The target is a bacterial peptidyl-prolyl cis-trans isomerase.

Target sequence: MMDGNLIKADSKVTLRYAVSLADGTVIEETGDKPETIQLGQGEFIKELEQKLYGLAADDTDDIIIPALENLFGDYDESRIKQVDHAVFDDGAPAQQGTVIEFTLPNGSTVPGVVREVTDESVQVDFNHPLCGRDIMLSVDIVSVENS

Starting minibinder: NLLSEEELLEKFNEFIKSLKSKKDREFFIKLFDEIMNKKISQKELARRLKKQKNKKAKDIFLDILLDQQVTKPKPFGKGGLIDPRLSSYPHYLQ

Backbone model:
């Protein structure tokens, strides 16, 4: 019998999580150290927070998020850009299928997925890395605090 | 195609000329100026863009921002794709 605290819209939740693609590739994860999030404050994408509702401490769940839910925006082909090879001379190499973080002139960063490396340039997809993809959010709830 | 600073400004000016609403033109001019002068955080940018109701103009503006030259590639490291506190993904692209 679990304690009676269920996750709801304003819960403070301590959890471990992993985000993976349909092929099992892990894109983002906490690892062994849990993280604490305050729901309702924009700390997660709101639609993902809603997937946690009803879970309690010690619950685990594998939450399938189909691409059609469109949580990461509509896919935009114009966000696929040709990046000069020279950009990669002083940093991480361009390798097909990897996610690379780039720096914009204003100092902010943006991830891009390397789609193809050709002799002429590197094709980088600047859509959200999870956009248009079926993903799985795996969670391990450690504690729930309700006020 | 990523753009030089001169090409980016030209594309932005053409975008501004295409807007029929003076209110919309003023919105994007002010926002672009703040972005280029590094006077606005990613969180504030996202908040201001959510208030903009002209979706087509907003999409074109965001595409212009993504045409900027990029540097310093590094492996995408710790999370932030779904946790904005740790996010390396610009909130204004969502």

All structures here are modeled, so every effect on binding is a prediction rather than a measurement.

The first mutant combines p.Gln42Glu, p.Val70Ala and p.Ile82Asp. Binder Gln42 rests on target Ser108 and binder Val70 on target Phe102, while binder Ile82 fills a target pocket of Tyr17, Val19, Phe44, Leu48 and Phe72. The mutant is expected to be a much weaker binder than the starting design, and it has no reliable placement. Burying a charge in that hydrophobic pocket is probably costly, although the other replacements may contribute.

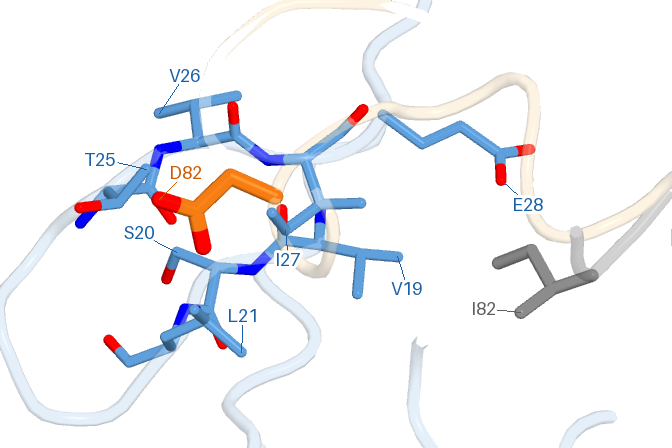
The p.Ile82Asp site, overlaid on the earlier pose near target Val19, Leu21 and Ile27, with the old side chain gray, the new one orange and target residues blue. In every panel, a dashed line is a polar contact in that particular model; the discussion ignores those that don't recur across predictions.

Next come p.Gln69Glu, p.Phe76Tyr and p.Gly79Met. Binder Gln69 grazes target residues 103 to 105, Phe76 lies against target Val99 and Pro111, and Gly79 brushes target Glu28. This combination is a poorer predicted binder than the start. Its position on the target is too uncertain to single out a cause.

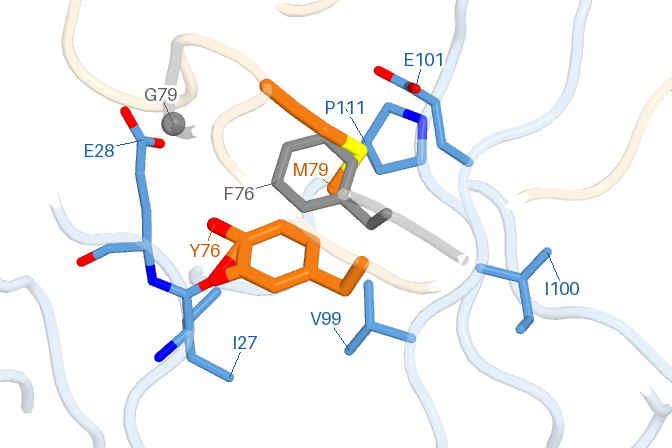
Replacements p.Phe76Tyr and p.Gly79Met, with target Glu28, Val99 and Pro111.

Another mutant pairs p.Asp63Glu with p.Phe76Val. Binder Asp63 forms a salt bridge with target Arg79 but sits near the like charge of target Asp76, and the binder's Phe76 ring covers target Val99 and Pro111. The pair is predicted to bind more weakly, and no dependable pose emerges. Glutamate would preserve the charge conflict, while valine may be too short to cover the ring's patch.

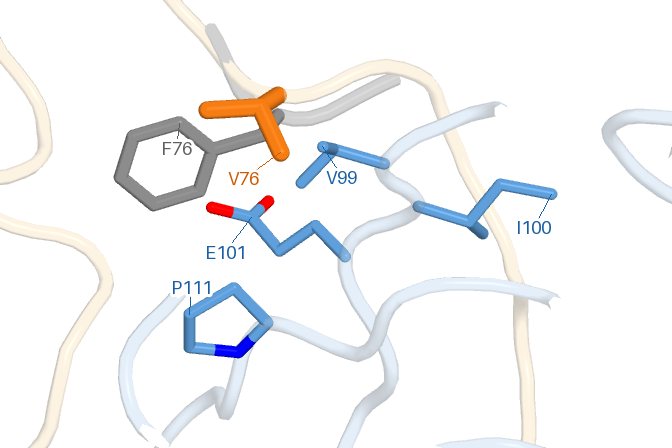
Replacement p.Phe76Val, with target Val99 and Pro111.

The replacements p.Leu81Gln and p.Asp83Tyr flank binder Ile82. Leu81 lies on target His128, Pro129 and Leu130, and Asp83 on target Phe44. The result is a poorer predicted binder, so the starting design stands. Without a trustworthy model of the complex, the contacts cannot explain the loss.

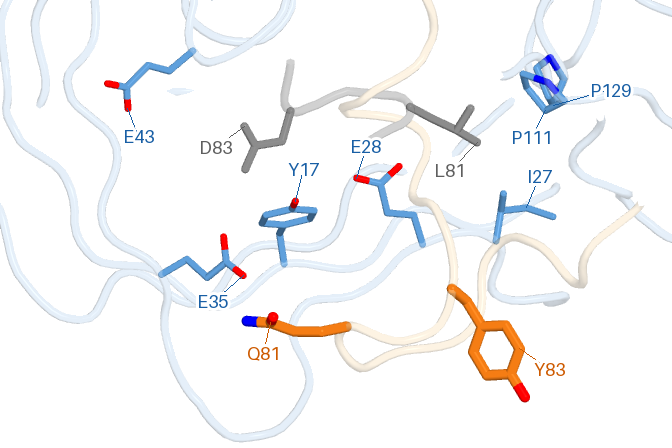
Replacements p.Leu81Gln and p.Asp83Tyr, overlaid on the earlier pose near target Glu28, Glu43 and Pro129.

With p.Asp63Asn and p.Gln69Pro, the changes fall on the binder aspartate near target Asp76 and Arg79 and on the glutamine skimming target Pro105. This mutant is expected to be a stronger binder and becomes the best design so far. Asn63 hydrogen-bonds to target Asp76, Ser78 and Arg79, while Pro69 makes only glancing contact. A neutral amide plausibly suits this site of mixed charge by removing repulsion, though proline may also help by stiffening the loop.

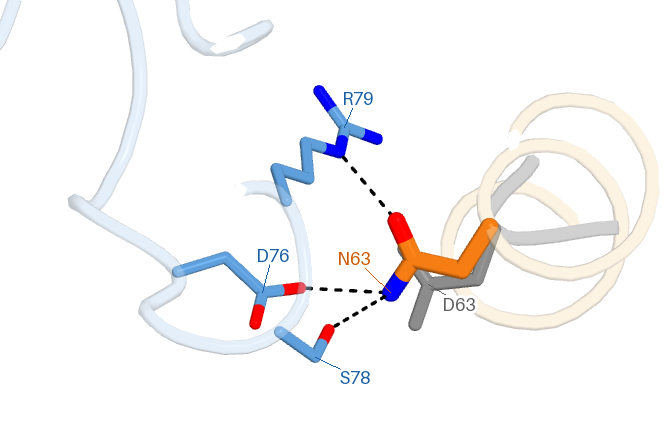
Replacement p.Asp63Asn, with target Asp76, Ser78 and Arg79.

On that background come p.Ile35Gly, p.Ile82Trp and p.Pro84Asn. Binder Ile35 leans on target Asn106, Ile82 occupies the hydrophobic pocket, and Pro84 skims target residues 42 to 44. Together they are predicted to bind more weakly. Trp82 reaches target Leu137 but gives up Val19 and Phe72, and binder Leu81 leaves target His128. Asn84 settles against target Phe44 and Ile45, whereas Gly35 nearly loses target Asn106. The bulky indole may fit the pocket less well than isoleucine.

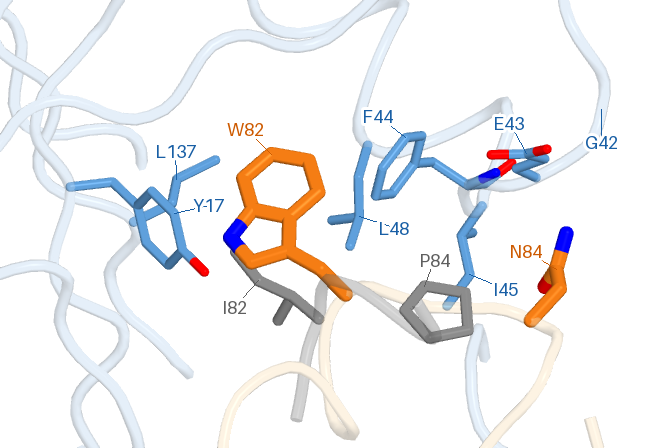
Replacements p.Ile82Trp and p.Pro84Asn, with target Tyr17, Phe44, Ile45, Leu48 and Leu137.

The pair p.Asp83Glu and p.Tyr89Glu alters binder residues resting on target Phe44 and on target Pro111 and His128, respectively. A poorer predicted binder results. Glu83 barely reaches the target, Glu89 has no lasting contact, and the binder shifts, drawing Ile82 off target Val19 and Phe72. Trading an aromatic ring for a charge probably sacrifices useful packing.

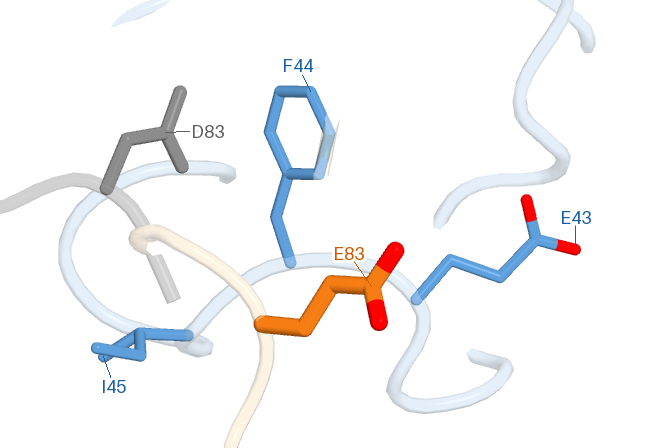
Replacement p.Asp83Glu, with the old binder overlaid on the new pose beside target Glu43, Phe44 and Ile45.

The next mutant carries p.Val70Pro, p.Pro84Gly and p.Tyr89Phe. Binder Val70 contacts target Phe102, Pro84 lightly meets target Glu43 and its neighbors, and Tyr89 covers target Pro111 and His128. It is predicted to bind more tightly, and all three are kept. Pro70 nestles among target Val83, Phe102 and Phe126, Gly84 makes a backbone hydrogen bond with target Glu43, and Phe89 moves onto target Val110. Broader nonpolar packing and a more pliable backbone at 84 could both contribute.

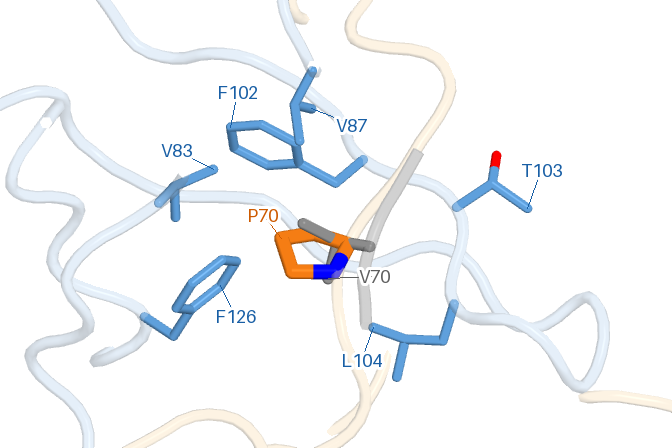
Replacement p.Val70Pro, with target Val83, Phe102 and Phe126.

In the mutant with p.Leu65His, p.Asp67Ser and p.Asp83Gly, the original Leu65 only grazes target Leu104, Asp67 forms a salt bridge with target Lys81, and Asp83 brushes target Glu43. It is a far poorer predicted binder than the best design so far and cannot be placed with confidence. Serine cannot supply the salt bridge, and histidine may disturb the binder helix that holds position 65.

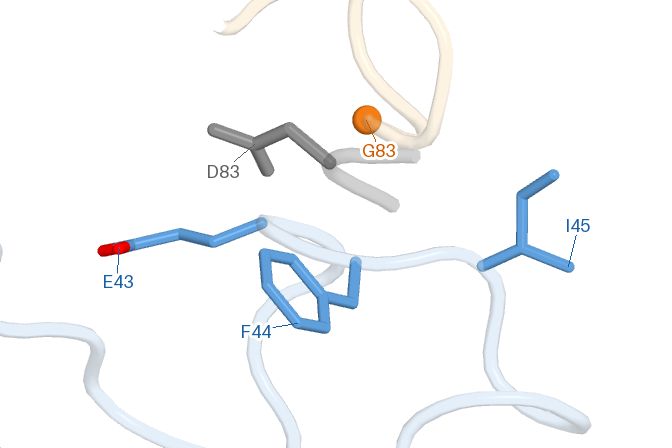
Replacement p.Asp83Gly, with target Glu43, Phe44 and Ile45.

Then p.Gln42Lys, p.Leu65Gly, p.Lys72Arg and p.Phe89Met arrive together. Binder Gln42 hydrogen-bonds to target Thr109, Leu65 skims target Leu104, Lys72 rests on target Thr103, and Phe89 on target Val110. This mutant is expected to be a much weaker binder. No convincing pose is available to explain it, although glycine generally destabilizes helices and may do so at 65.

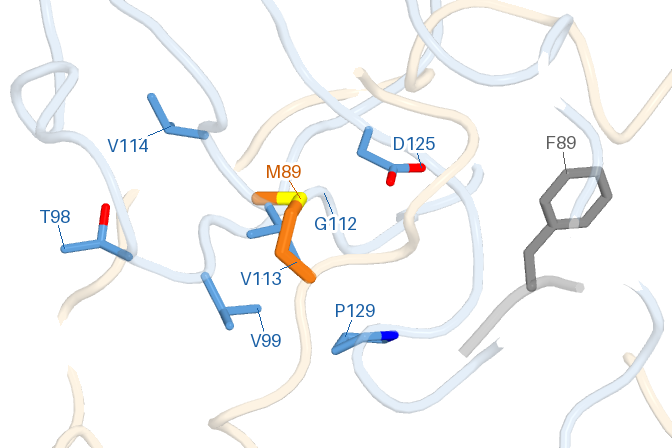
Replacement p.Phe89Met, overlaid on the earlier pose near target Val99, Val113 and Pro129.

Another combination is p.Leu2Phe, p.Pro73Ala and p.Gly77Pro. Binder Leu2 touches target Lys81, Pro73 sits among target Val87, Phe88, Gly91 and Phe102, and Gly77 has no regular partner. The mutant is a better predicted binder and takes over as the best design so far. Phe2 spans target Lys81 and Val83, binder Asn1 gains hydrogen bonds nearby, and Pro77 rests on target Glu101. Ala73 keeps most of the packing and forms a backbone hydrogen bond with target Val87, perhaps using the amide hydrogen that proline lacks. Any of these could account for the gain.

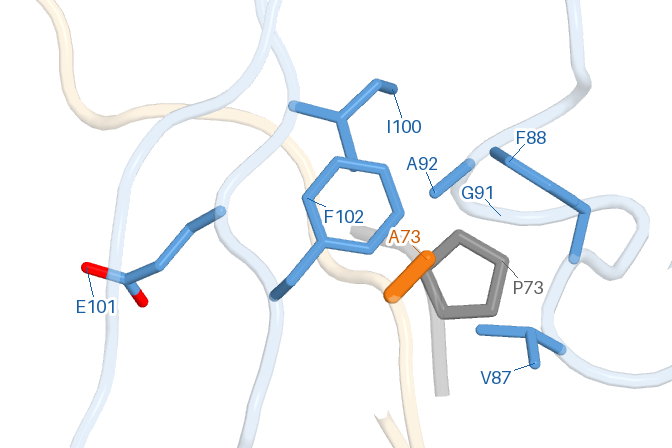
Replacement p.Pro73Ala, with target Val87, Phe88 and Phe102.

The replacements p.Lys72His, p.Tyr92Arg and p.Leu93Phe follow. Binder Lys72 pairs its backbone with target Thr103, while Tyr92 and Leu93 have no persistent contacts. This version is predicted to bind more weakly. His72 retains the pairing and Phe93 finds no partner, but Arg92 approaches target Arg79, and binder Leu66 loses target Phe126. Repulsion between the arginines is a plausible contributor.

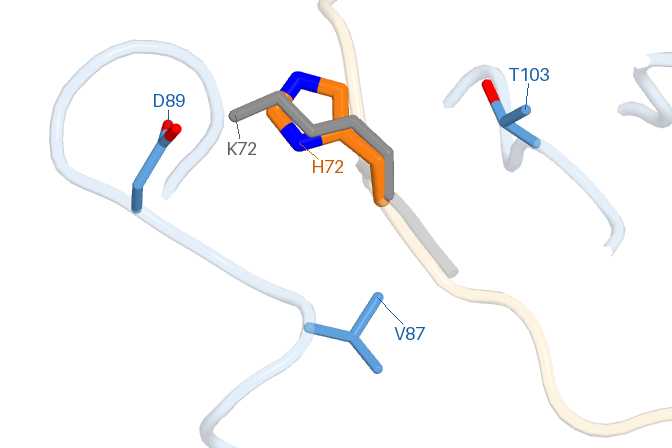
Replacement p.Lys72His, with target Val87, Asp89 and Thr103.

In the mutant with p.Phe2Tyr, p.Leu65Phe and p.Leu66Ile, the outgoing Phe2 covers target Lys81 and Val83, Leu65 grazes target Leu104, and Leu66 packs against target Arg79, Val110 and Phe126. It is a much poorer predicted binder. Tyr2 hydrogen-bonds to the target Gln82 backbone but leaves Val83, and binder Asn1 loses contacts. Phe65 meets target Asn106, while Ile66 only skims the surface. Isoleucine's branching near the backbone may prevent the close fit that leucine achieves.

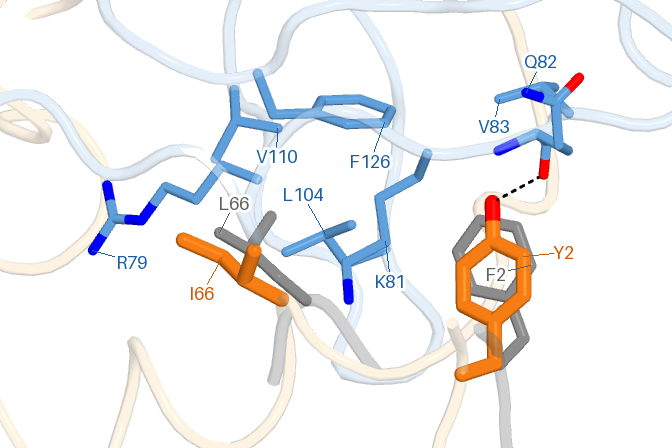
Replacements p.Leu66Ile and p.Phe2Tyr, with target Arg79, Lys81, Val83, Val110 and Phe126.

Next are p.Phe2Trp, p.Leu65Met and p.Gln94Glu. Binder Phe2 again starts on target Lys81 and Val83, Leu65 near target Leu104, and Gln94 just within reach of target Lys46 and Glu47. The mutant is predicted to bind far more weakly. Trp2 trades target Val83 for Phe126, which binder Leu66 loses, suggesting that the larger ring crowds it. Met65 stays peripheral and Glu94 makes no lasting contact. Binder Asn63 also loses its hydrogen bond to target Asp76, and binder Arg85 its salt bridge to target Glu43.

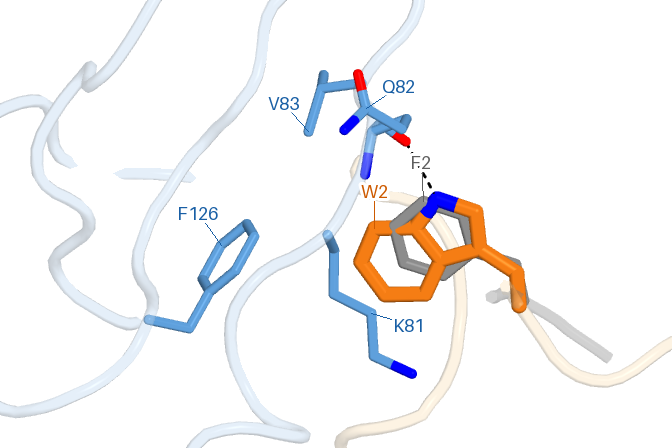
Replacement p.Phe2Trp, with target Lys81, Val83 and Phe126.

A further mutant joins p.Lys50Leu, p.Phe76Tyr, p.Leu81Glu and p.His91Leu. Binder Lys50 brushes target Lys46, Phe76 covers target residues 99 to 101 and Pro111, Leu81 lies on target Glu28 and residues 128 to 130, and His91 has no steady partner. It is expected to be a stronger binder, and all four carry forward. The binder shifts, with Leu50 on target Gln41, Leu91 on target Ser108, and Tyr76 adding target Ile27, while Glu81 scarcely touches the target. The new packing may outweigh what Leu81 provided. Tyr76 also appears in an earlier mutant predicted to bind more weakly, so its effect may depend on context.

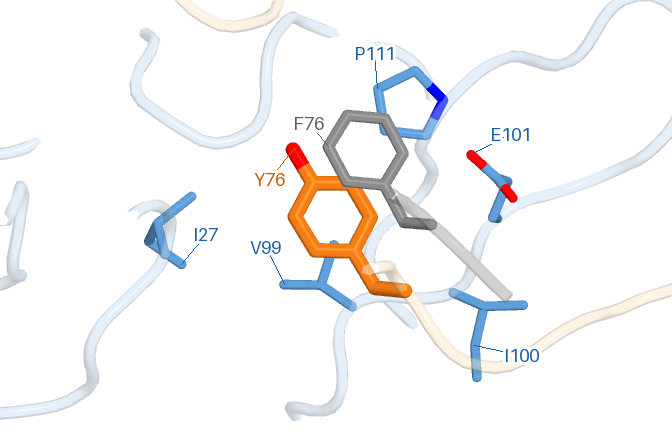
Replacement p.Phe76Tyr, with target Ile27, Val99, Glu101 and Pro111.

From there come p.Asp83Lys and p.Gln94Thr. Binder Asp83 now has no regular contact, and Gln94 rests on target Thr109. The pair makes a poorer predicted binder. Lys83 remains unengaged, while Thr94 moves to target Phe72 and His128. The accompanying shift separates binder Leu50 from target Gln41 and binder Gln68 from target Leu104, which may cost more than the new contacts return.

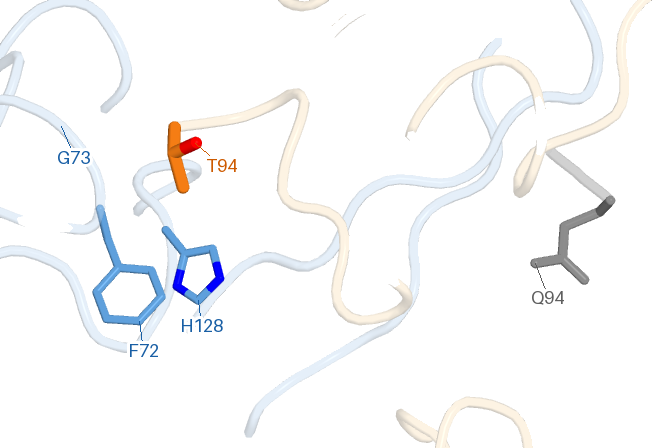
Replacement p.Gln94Thr, with the old binder overlaid on the new pose beside target Phe72, Gly73 and His128.

The set p.Lys43Glu, p.Leu62Ile and p.Lys72Met changes binder residues that graze target Glu43, lean on target Arg79 and form a salt bridge with target Asp89, respectively. It is expected to be a weaker binder. Binder Glu43 has no lasting contact, Ile62 barely reaches target Arg79, and Met72 keeps its backbone pairing with target Thr103 but cannot make the salt bridge. The pose also shifts. Removing positive charge near acidic target residues probably contributes.

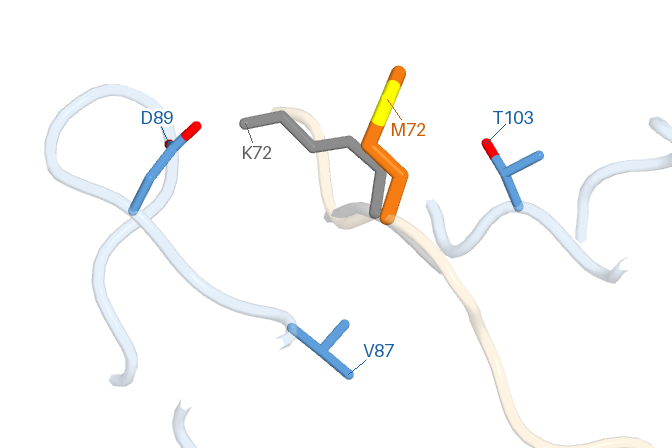
Replacement p.Lys72Met, with target Val87, Asp89 and Thr103.

The best design overall carries p.Leu2Phe, p.Lys50Leu, p.Asp63Asn, p.Gln69Pro, p.Val70Pro, p.Pro73Ala, p.Phe76Tyr, p.Gly77Pro, p.Leu81Glu, p.Pro84Gly, p.Tyr89Phe and p.His91Leu. It has a confidently modeled interface and is predicted to bind far more tightly than the start.

Final sequence: NFLSEEELLEKFNEFIKSLKSKKDREFFIKLFDEIMNKKISQKELARRLLKQKNKKAKDIFLNILLDQPPTKAKPYPKGGEIDGRLSSFPLYLQ

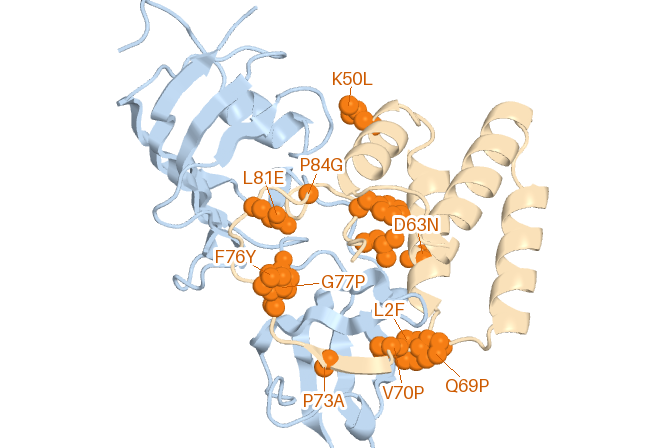
The final complex, with the target pale blue, the binder pale orange and side chains that differ from the start as orange spheres.

The predictions favor a binder whose residues 71 to 74 pair with the target strand at Glu101 and Thr103, with binder Lys72 and Lys74 meeting target Asp89 and Glu101. Compact nonpolar residues at binder positions 70 and 73 suit the surface around target Phe102, and an aromatic ring at 76 suits target Val99 and Pro111. The target pocket of Tyr17, Val19, Phe44 and Leu48 appears to want an aliphatic side chain. In the final pose binder Leu86 supplies it, while Ile82 has moved to target Tyr17, Glu35 and Ile37.

Around target Asp76, Arg79 and Lys81, the models favor binder Phe2, a neutral amide at 63, leucines at 62 and 66, and an aspartate at 67. Binder Leu65 and Asp83 also look worth keeping despite their sparse contacts, since every mutant altering either is a poorer predicted binder, much poorer for Leu65. Because replacements always come in groups, these preferences remain inferences. The predictions argue against charge or excess bulk in the hydrophobic pocket, rings larger than phenylalanine at binder position 2, and added positive charge near target Arg79.